Student: The target is the anti-sigma factor antagonist from a Betaproteobacteria bacterium: MAAARDDKSRFFAMSLIRLTFSERLDLQNAMTELGAHQRSLDAAGGHSQAITAPESIVADLSGLHEVDTAALAVLLQLDRETRRRFGKPLVIESAPRQLRALAELTSVDRLMTWQA

The starting nanobody is: QVQLVESGGGLVQAGGSLRLSCAASGYTDSILYMGWFRQAPGKEREGVAAMNLRDGGTLYADSVKGRFTISRDKGKNTVYLQMDSLKPEDTATYYCAALVSLPGGGEILHWGQGTQVTVSS

In silico complex, binder last:
Amino acid sequence: MAAARDDKSRFFAMSLIRLTFSERLDLQNAMTELGAHQRSLDAAGGHSQAITAPESIVADLSGLHEVDTAALAVLLQLDRETRRRFGKPLVIESAPRQLRALAELTSVDRLMTWQA
Amino acid sequence: QVQLVESGGGLVQAGGSLRLSCAASGYTDSILYMGWFRQAPGKEREGVAAMNLRDGGTLYADSVKGRFTISRDKGKNTVYLQMDSLKPEDTATYYCAALVSLPGGGEILHWGQGTQVTVSS
């Protein structure tokens, strides 16, 4: 997307960290995806010359189409790590209905921070 | 990693002008946007101006449109904020910020240390 005059949603939205997931998060790729986002958190935690923004840390799930219960494990682990590293929960944005249903079925939905 | 160094803050009378600069160094190929936020005492930090470094597109907060201009040096990751017609309400700490892509997908917003701008009436 070119920088439009109203592209406030990316820069001015003030999310500190946005972790983007695409297509699939399931048993076949869970460890790879976890590792990739752990490297992102390492990069985020190892750098700042300045005041960190007070805003949220977001898992952007808008691109996910295929999930199973391994997705819950990955997200819970990342939430544990954002809380440990930054004192902030991982806010789950745009979760597919299947993931939300799996979280409710397994009673882990209340351990997670959801945004519609 | 990316490092941001700001300069150009100071004290100025209302109606005056200042020019802030911010130089980015380090792994700058992953910078998507550079721009400015500000924070006055007792208030939340707010966006002021930003530039998409790939296509040069700009955004401004409504409160500064027509008075502030963001620009960049060609071929460098240095951005400037020209602030004209300054008002006492513009008094704040101004932070350079860069939106940087993350290796696992997504972005992080990096902040500079800030530079003080004080506009006296």
């Amino acid at each position: 997307m070119a920088a439009a005059r109203d592209d406030k949603s990316r820069f001015f939205a003030m999310s500190l960290i946005r972790l983007t997931f695409s297509e699939r998060l399931d048993l076949q790729n869970a460890m790879t995806e976890l590792g990739a986002h752990q490297r992102s958190l390492d990069a985020a935690g190892g750098h700042s010359q300045a005041i960190t923004a007070p805003e949220s840390i977001v898992a952007d799930l808008s691109g996910l189409h295929e999930v199973d219960t391994a997705a819950l494990a990955v997200l819970l682990q990342l939430d544990r790590e954002t809380r440990r590293r930054f004192g902030k929960p991982l806010v789950i944005e745009s979760a597919p209905r299947q993931l939300r249903a799996l979280a409710e079925l397994t009673s882990v939905d209340r351990l997670m921070t959801w945004q519609a | 990693q990316v490092q941001l160094v700001e300069s150009g803050g100071g004290l100025v009378q209302a109606g005056g002008s200042l020019r802030l600069s911010c130089a980015a160094s380090g792994y700058t190929d992953s910078i998507l946007y550079m721009g400015w936020f500000r924070q006055a005492p007792g208030k939340e930090r707010e966006g002021v101006a930003a530039m998409n470094l790939r296509d040069g597109g700009t955004l401004y907060a409504d409160s500064v449109k027509g008075r502030f201009t963001i620009s960049r040096d060609k071929g460098k990751n240095t951005v400037y904020l020209q602030m004209d017609s300054l008002k006492p309400e513009d008094t704040a700490t101004y932070y350079c910020a860069a939106l940087v892509s993350l290796p696992g997908g997504g972005e992080i917003l990096h902040w500079g240390q800030g530079t003080q701008v004080t506009v006296s009436s």

Every effect on binding described here comes from computed structures, not from experiments.

Numbering each chain sequentially, binder Ala50 in CDR2 rests against target Phe11 and Phe12. What does Ala50Thr do?

Tutor: It is predicted to be severely damaging. Threonine touches the same rings, so the contacts don't explain the loss; perhaps its polar, branched side chain fits poorly there.

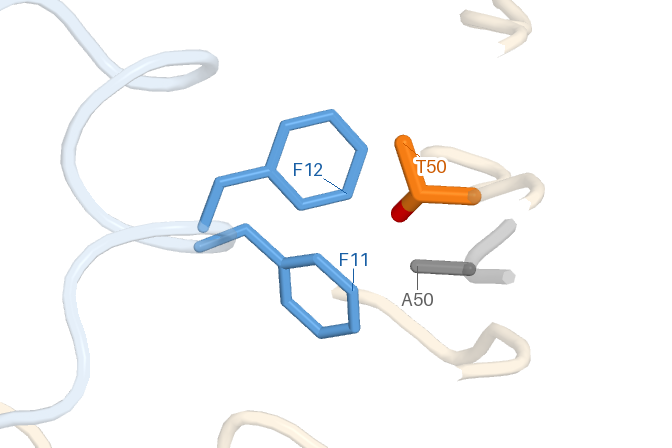
Ala50Thr beside target Phe11 and Phe12, with the old side chain gray, the new one orange and target residues blue. Each close-up shows one of several predicted models, with close polar atoms joined by dashes; the discussion ignores those that don't recur across predictions.

Student: And Tyr33Val in CDR1? The tyrosine hydrogen-bonds to target Asp7 and leans on Phe11.

Tutor: The calculation favors it, and this mutant becomes the parent sequence. Valine touches both residues without the hydrogen bond. Binder Asn52 now bonds to Asp7, and both it and Ala50 reach target Lys8. A smaller side chain may let CDR2 settle closer to this helix.

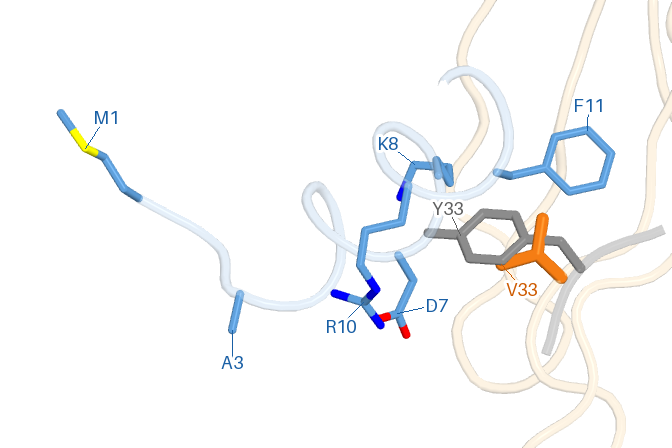
Tyr33Val with target Asp7, Lys8 and Phe11.

Student: What about Leu102Ile+Glu107Arg in CDR3? The leucine touches target Ser40, while the glutamate forms a salt bridge with target Arg10 and a backbone hydrogen bond with Arg18.

Tutor: The pair underperforms badly in silico, and no reliable binding pose emerges. Placing a positive charge beside two arginines could cause repulsion, though either substitution may be responsible.

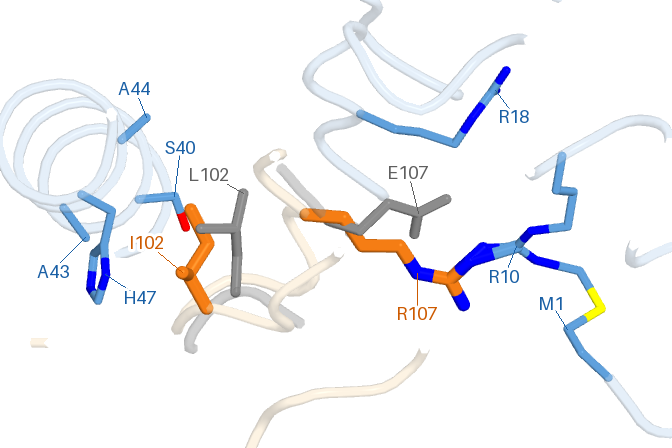
Leu102Ile+Glu107Arg with target Arg10, Arg18 and Ser40.

Student: Binder Gly105 makes a backbone hydrogen bond with target Thr20. How does Gly105Arg fare?

Tutor: It is strongly disfavored by the calculation, which cannot place the binder with confidence. The loop may need glycine's flexibility or small size.

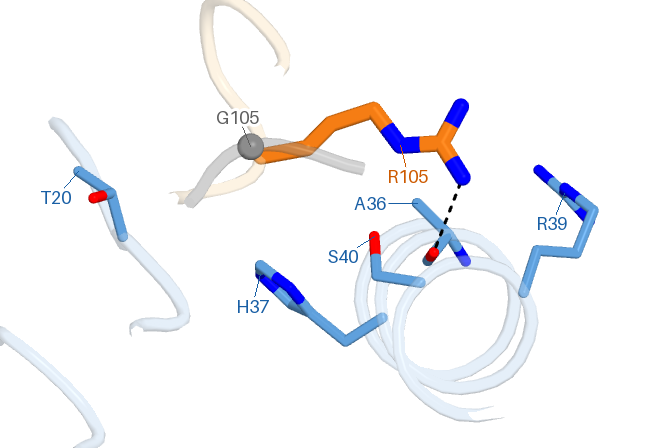
Gly105Arg with target Thr20, His37 and Ser40.

Student: What of Gly35Ser+Gly104Leu? Binder Gly35 grazes target Phe11, and the Gly104 backbone bonds to target Ser40.

Tutor: This is expected to reduce affinity sharply. The pose becomes uncertain; either new side chain might crowd a spot where glycine fits.

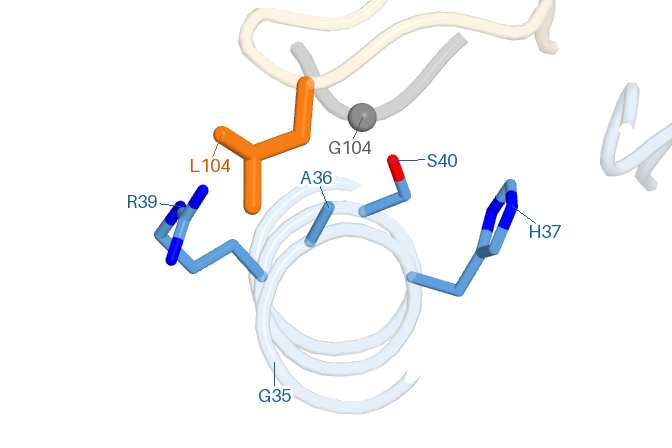
Gly104Leu, laid onto the parent's pose, with target Ala36, His37 and Ser40.

Student: And Thr58Ile+Ile108Glu? The threonine only brushes target Lys8, whereas the isoleucine sits against target Ile17 and Ala44.

Tutor: The prediction is highly deleterious, with no dependable pose. Burying a charge against nonpolar residues is a plausible cause, but Thr58Ile may contribute.

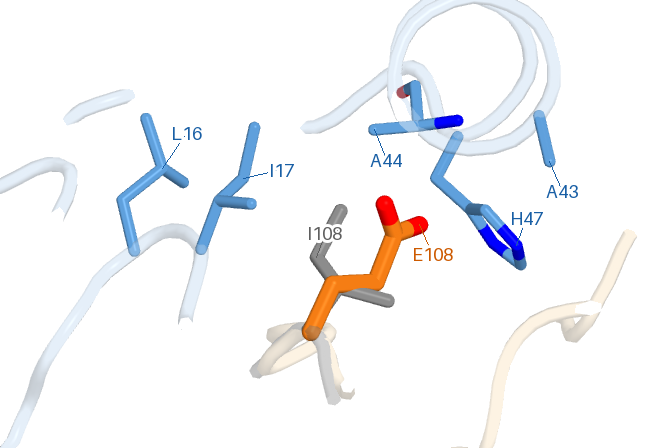
Ile108Glu, laid onto the parent's pose, with target Ile17 and Ala44.

Student: Binder Gly57 has marginal contact with target Lys8, and Gly104 has that bond to Ser40. What does Gly57Trp+Gly104His give?

Tutor: It underperforms greatly in silico. Tryptophan lies against Lys8, and histidine bonds to target Glu33 while touching Ala36 and His37. However, binder Asn52 loses its bond to Asp7, Ala50 leaves Lys8, and Pro103 leaves Ser40. The added bulk seems to buy new contacts by displacing existing ones.

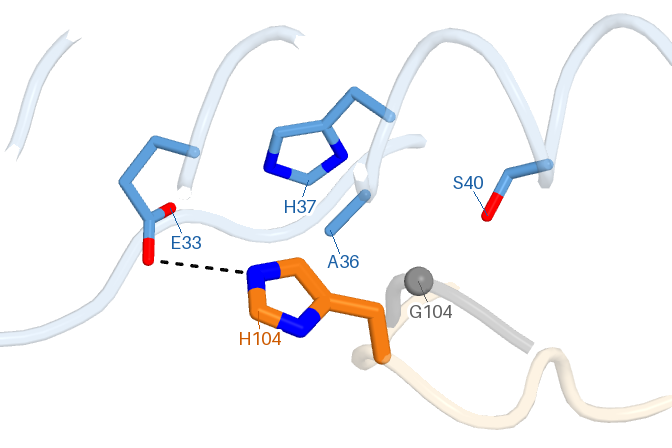
Gly104His with target Glu33, Ala36, His37 and Ser40.

Student: What about Leu102Ile alone, where the leucine meets target Ser40?

Tutor: Even alone, it is predicted to be very damaging. Isoleucine still touches Ser40, but the backbone bond to that serine shifts from binder Gly104 to Pro103, which loses its packing against target Ser40 and Ala43. Branching nearer the backbone probably distorts the loop. The earlier double mutant therefore says little about Glu107Arg.

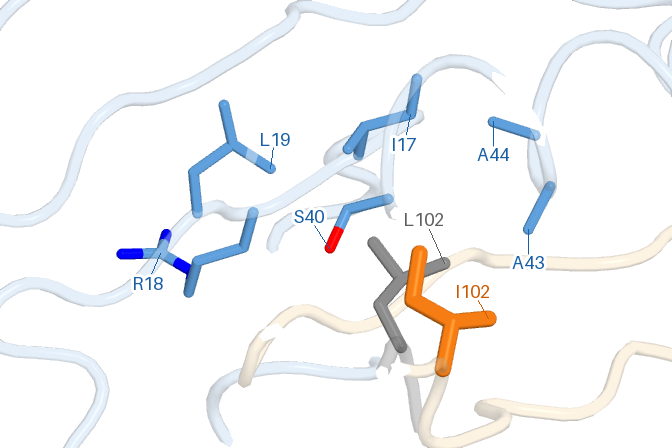
Leu102Ile with target Ser40, Ala43 and Ala44.

Student: How does Ile108Pro do, at the contact with target Ile17 and Ala44?

Tutor: The calculation heavily disfavors it and finds no trustworthy pose. Its binder neighbors, Glu107 and Leu109, pair with the backbone of target Arg18 and Leu16, and proline probably disrupts that strand-like geometry.

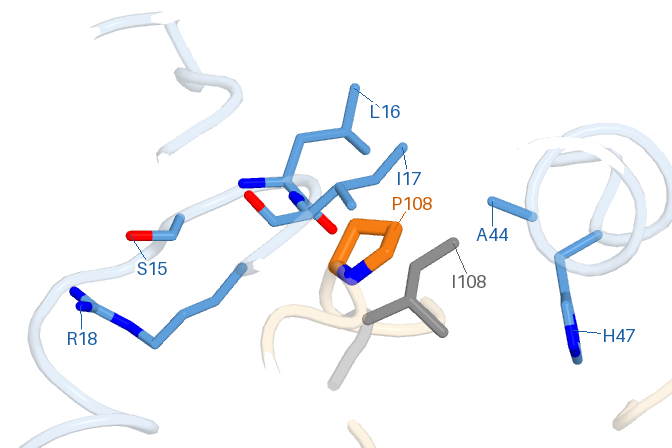
Ile108Pro, laid onto the parent's pose, with target Leu16, Ile17 and Arg18.

Student: And Gly105Tyr, at the backbone bond to target Thr20?

Tutor: Affinity is expected to fall steeply, and the binder's placement is unresolved. Tyrosine and arginine fare alike, suggesting a problem of size or backbone shape more than charge.

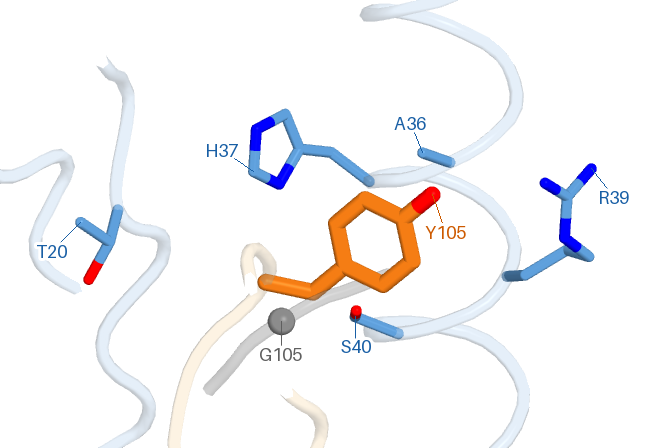
Gly105Tyr with target Thr20, His37 and Ser40.

Student: What happens with Met34Phe+Glu107Thr? The methionine scarcely meets target Phe11, and the glutamate engages target Arg10 and Arg18.

Tutor: It is predicted to be deleterious. Threonine keeps the backbone bond to Arg18 but loses the Arg10 salt bridge, while the new phenylalanine makes no stable target contact. Binder Phe37 and Arg45 also lose target Phe11 and Met14, respectively. Both the missing charge and altered packing could matter.

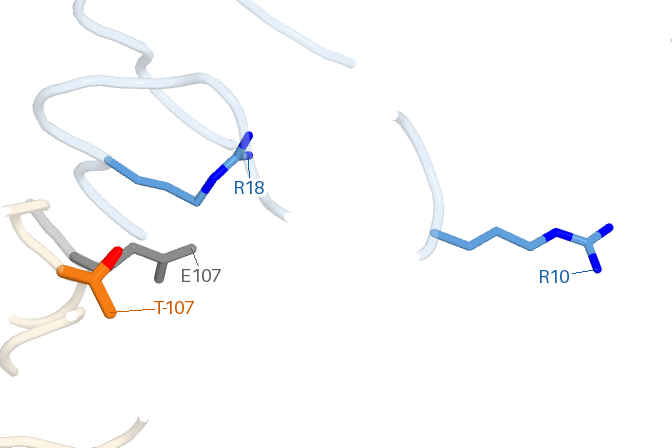
Glu107Thr with target Arg10 and Arg18.

Student: And Arg54Lys+Ile108Leu? The arginine has no consistent target contact, and the isoleucine touches target Ile17 and Ala44.

Tutor: This mutant is expected to enhance affinity greatly and becomes the parent sequence, retaining Val33. Lysine also has no lasting contact, while leucine turns to target Leu16 and His47. Binder Pro103 takes over backbone bonding to target Ser40 from Gly104, and Gly105 releases target Thr20. Leucine may reseat CDR3 more comfortably, although neither substitution is tested alone.

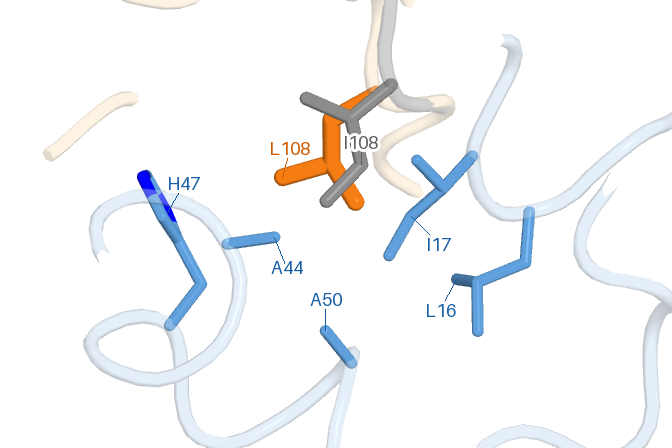
Ile108Leu with target Leu16, Ile17, Ala44 and His47.

Student: Binder Val33 touches target Asp7 and Phe11, and Gly35 skims that ring. What does Val33Ile+Gly35Thr do?

Tutor: It underperforms the new parent sequence in silico. Isoleucine contacts target Arg10 and Phe11, while threonine bonds to the Phe11 backbone and touches Phe12. Yet binder Asn52 loses its Asp7 bond, Ala50 leaves target Lys8, and Phe37 leaves Phe11. The combined bulk may push the helix away.

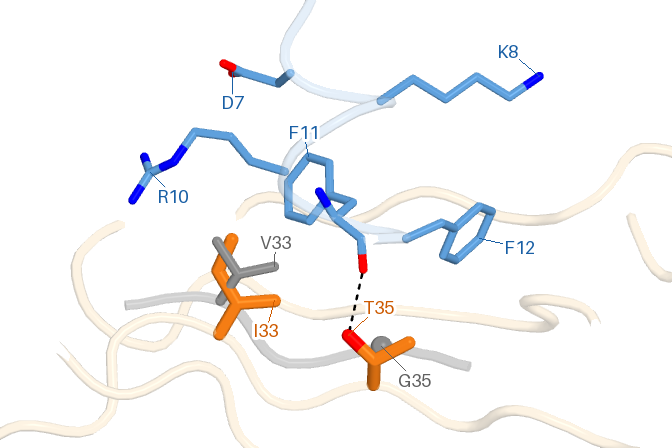
Val33Ile+Gly35Thr with target Asp7, Arg10, Phe11 and Phe12.

Student: How about Leu32Tyr+Leu102Ile? Binder Leu32 lightly touches target Asp7 and Arg10, and Leu102 now rests on target Ser40 and Ala43.

Tutor: It is strongly disfavored by the calculation. Tyrosine bonds to Arg10 and binder Glu107 gains a salt bridge to target Arg18, but isoleucine loses Ala43. Leu102Ile is the likelier culprit, given its effect alone in the previous parent sequence.

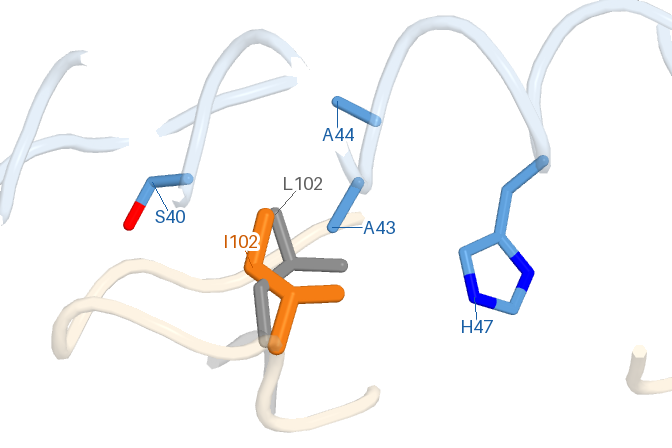
Leu102Ile with target Ser40, Ala43, Ala44 and His47.

Student: And Leu102Tyr+Pro103His? Both original residues touch target Ser40 and Ala43, the proline bonding to the serine through its backbone.

Tutor: A large drop in affinity is predicted, with no convincing pose. Two aromatic rings may not fit against this helix, and removing proline could loosen the turn.

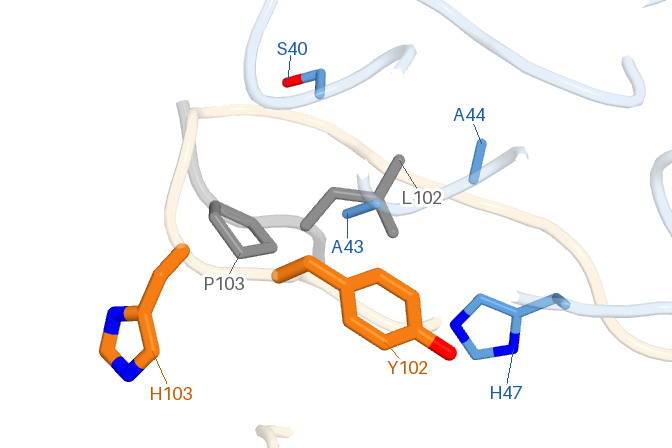
Leu102Tyr+Pro103His, laid onto the parent's pose, with target Ser40 and Ala43.

Student: What does Leu102Phe do at that contact with target Ser40 and Ala43?

Tutor: It is predicted to be highly damaging. Phenylalanine keeps only Ala43, and binder Pro103 loses both its Ser40 bonds and its Ala43 contact. As with isoleucine, the neighboring proline is disturbed, suggesting that leucine's shape matters beyond its hydrophobicity.

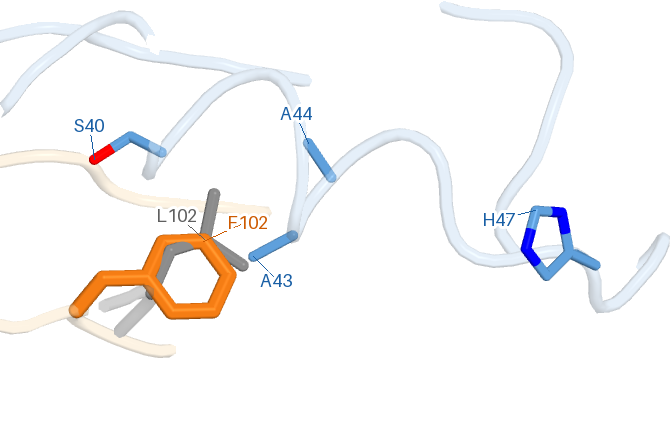
Leu102Phe with target Ser40, Ala43 and Ala44.

Student: What about Val33Tyr+Gly57Phe? The valine contacts target Asp7 and Phe11, and the glycine just reaches target Lys8.

Tutor: This underperforms by a wide margin in silico. Tyrosine regains its Asp7 bond and phenylalanine touches target Ala4, but binder Ala50 loses target Lys8 and Phe12. That fits a preference for a small residue at binder position 33, though Gly57Phe may share the blame.

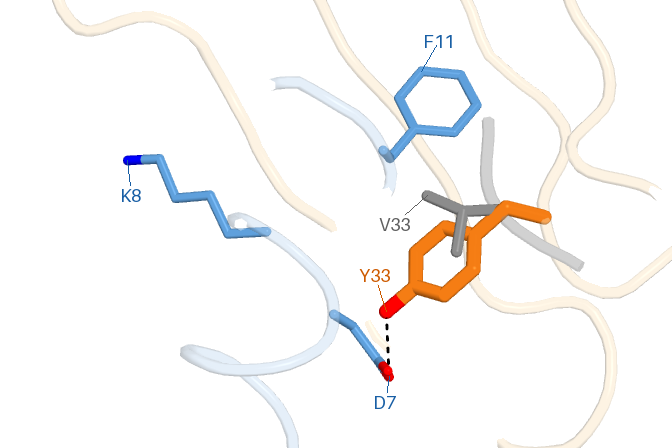
Val33Tyr with target Asp7, Lys8 and Phe11.

Student: Which design comes out best overall?

Tutor: Tyr33Val+Arg54Lys+Ile108Leu, which far outperforms the start in silico and has a confidently predicted interface: QVQLVESGGGLVQAGGSLRLSCAASGYTDSILVMGWFRQAPGKEREGVAAMNLKDGGTLYADSVKGRFTISRDKGKNTVYLQMDSLKPEDTATYYCAALVSLPGGGELLHWGQGTQVTVSS

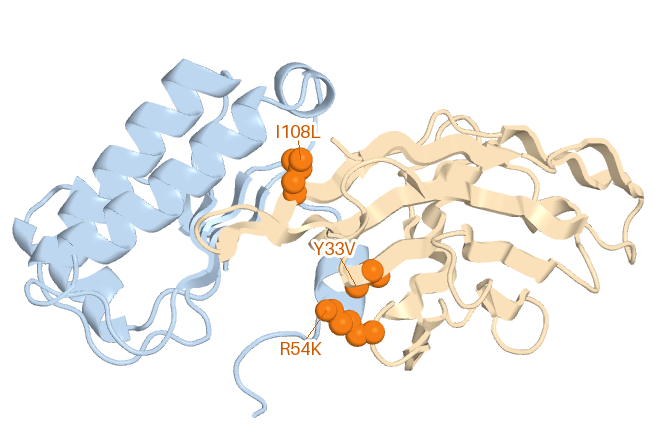
The final complex, with the target pale blue, the binder pale orange and the Tyr33Val+Arg54Lys+Ile108Leu side chains as orange spheres.

Student: So what does this target want from a binder?

Tutor: The predictions favor a nonpolar cradle for target Phe11, Phe12 and Met14, built from binder Val33, Ala50, Leu59, Ala97, Leu99 and Leu109 with framework Phe37 and Trp111. Small side chains at positions 33 and 50 are preferred, apparently letting binder Asn52 reach target Asp7 and Lys8.

In CDR3, they favor backbone pairing of Glu107 and Leu109 with target Arg18 and Leu16, probably helped by the glutamate's salt bridge to target Arg10. Leucine at 102, followed by proline, fits target Ser40 and Ala43, and the best design has Leu108 against target Leu16 and His47.

They argue against bulky replacements for binder Gly105, isoleucine or phenylalanine at 102, and proline at 108. On the weaker evidence of double mutants, they also discourage enlarging binder Gly35, Gly57 or Gly104, removing the negative charge at 107, or adding one at 108. Extra contacts bring no predicted benefit when they seem to pry the existing interface apart.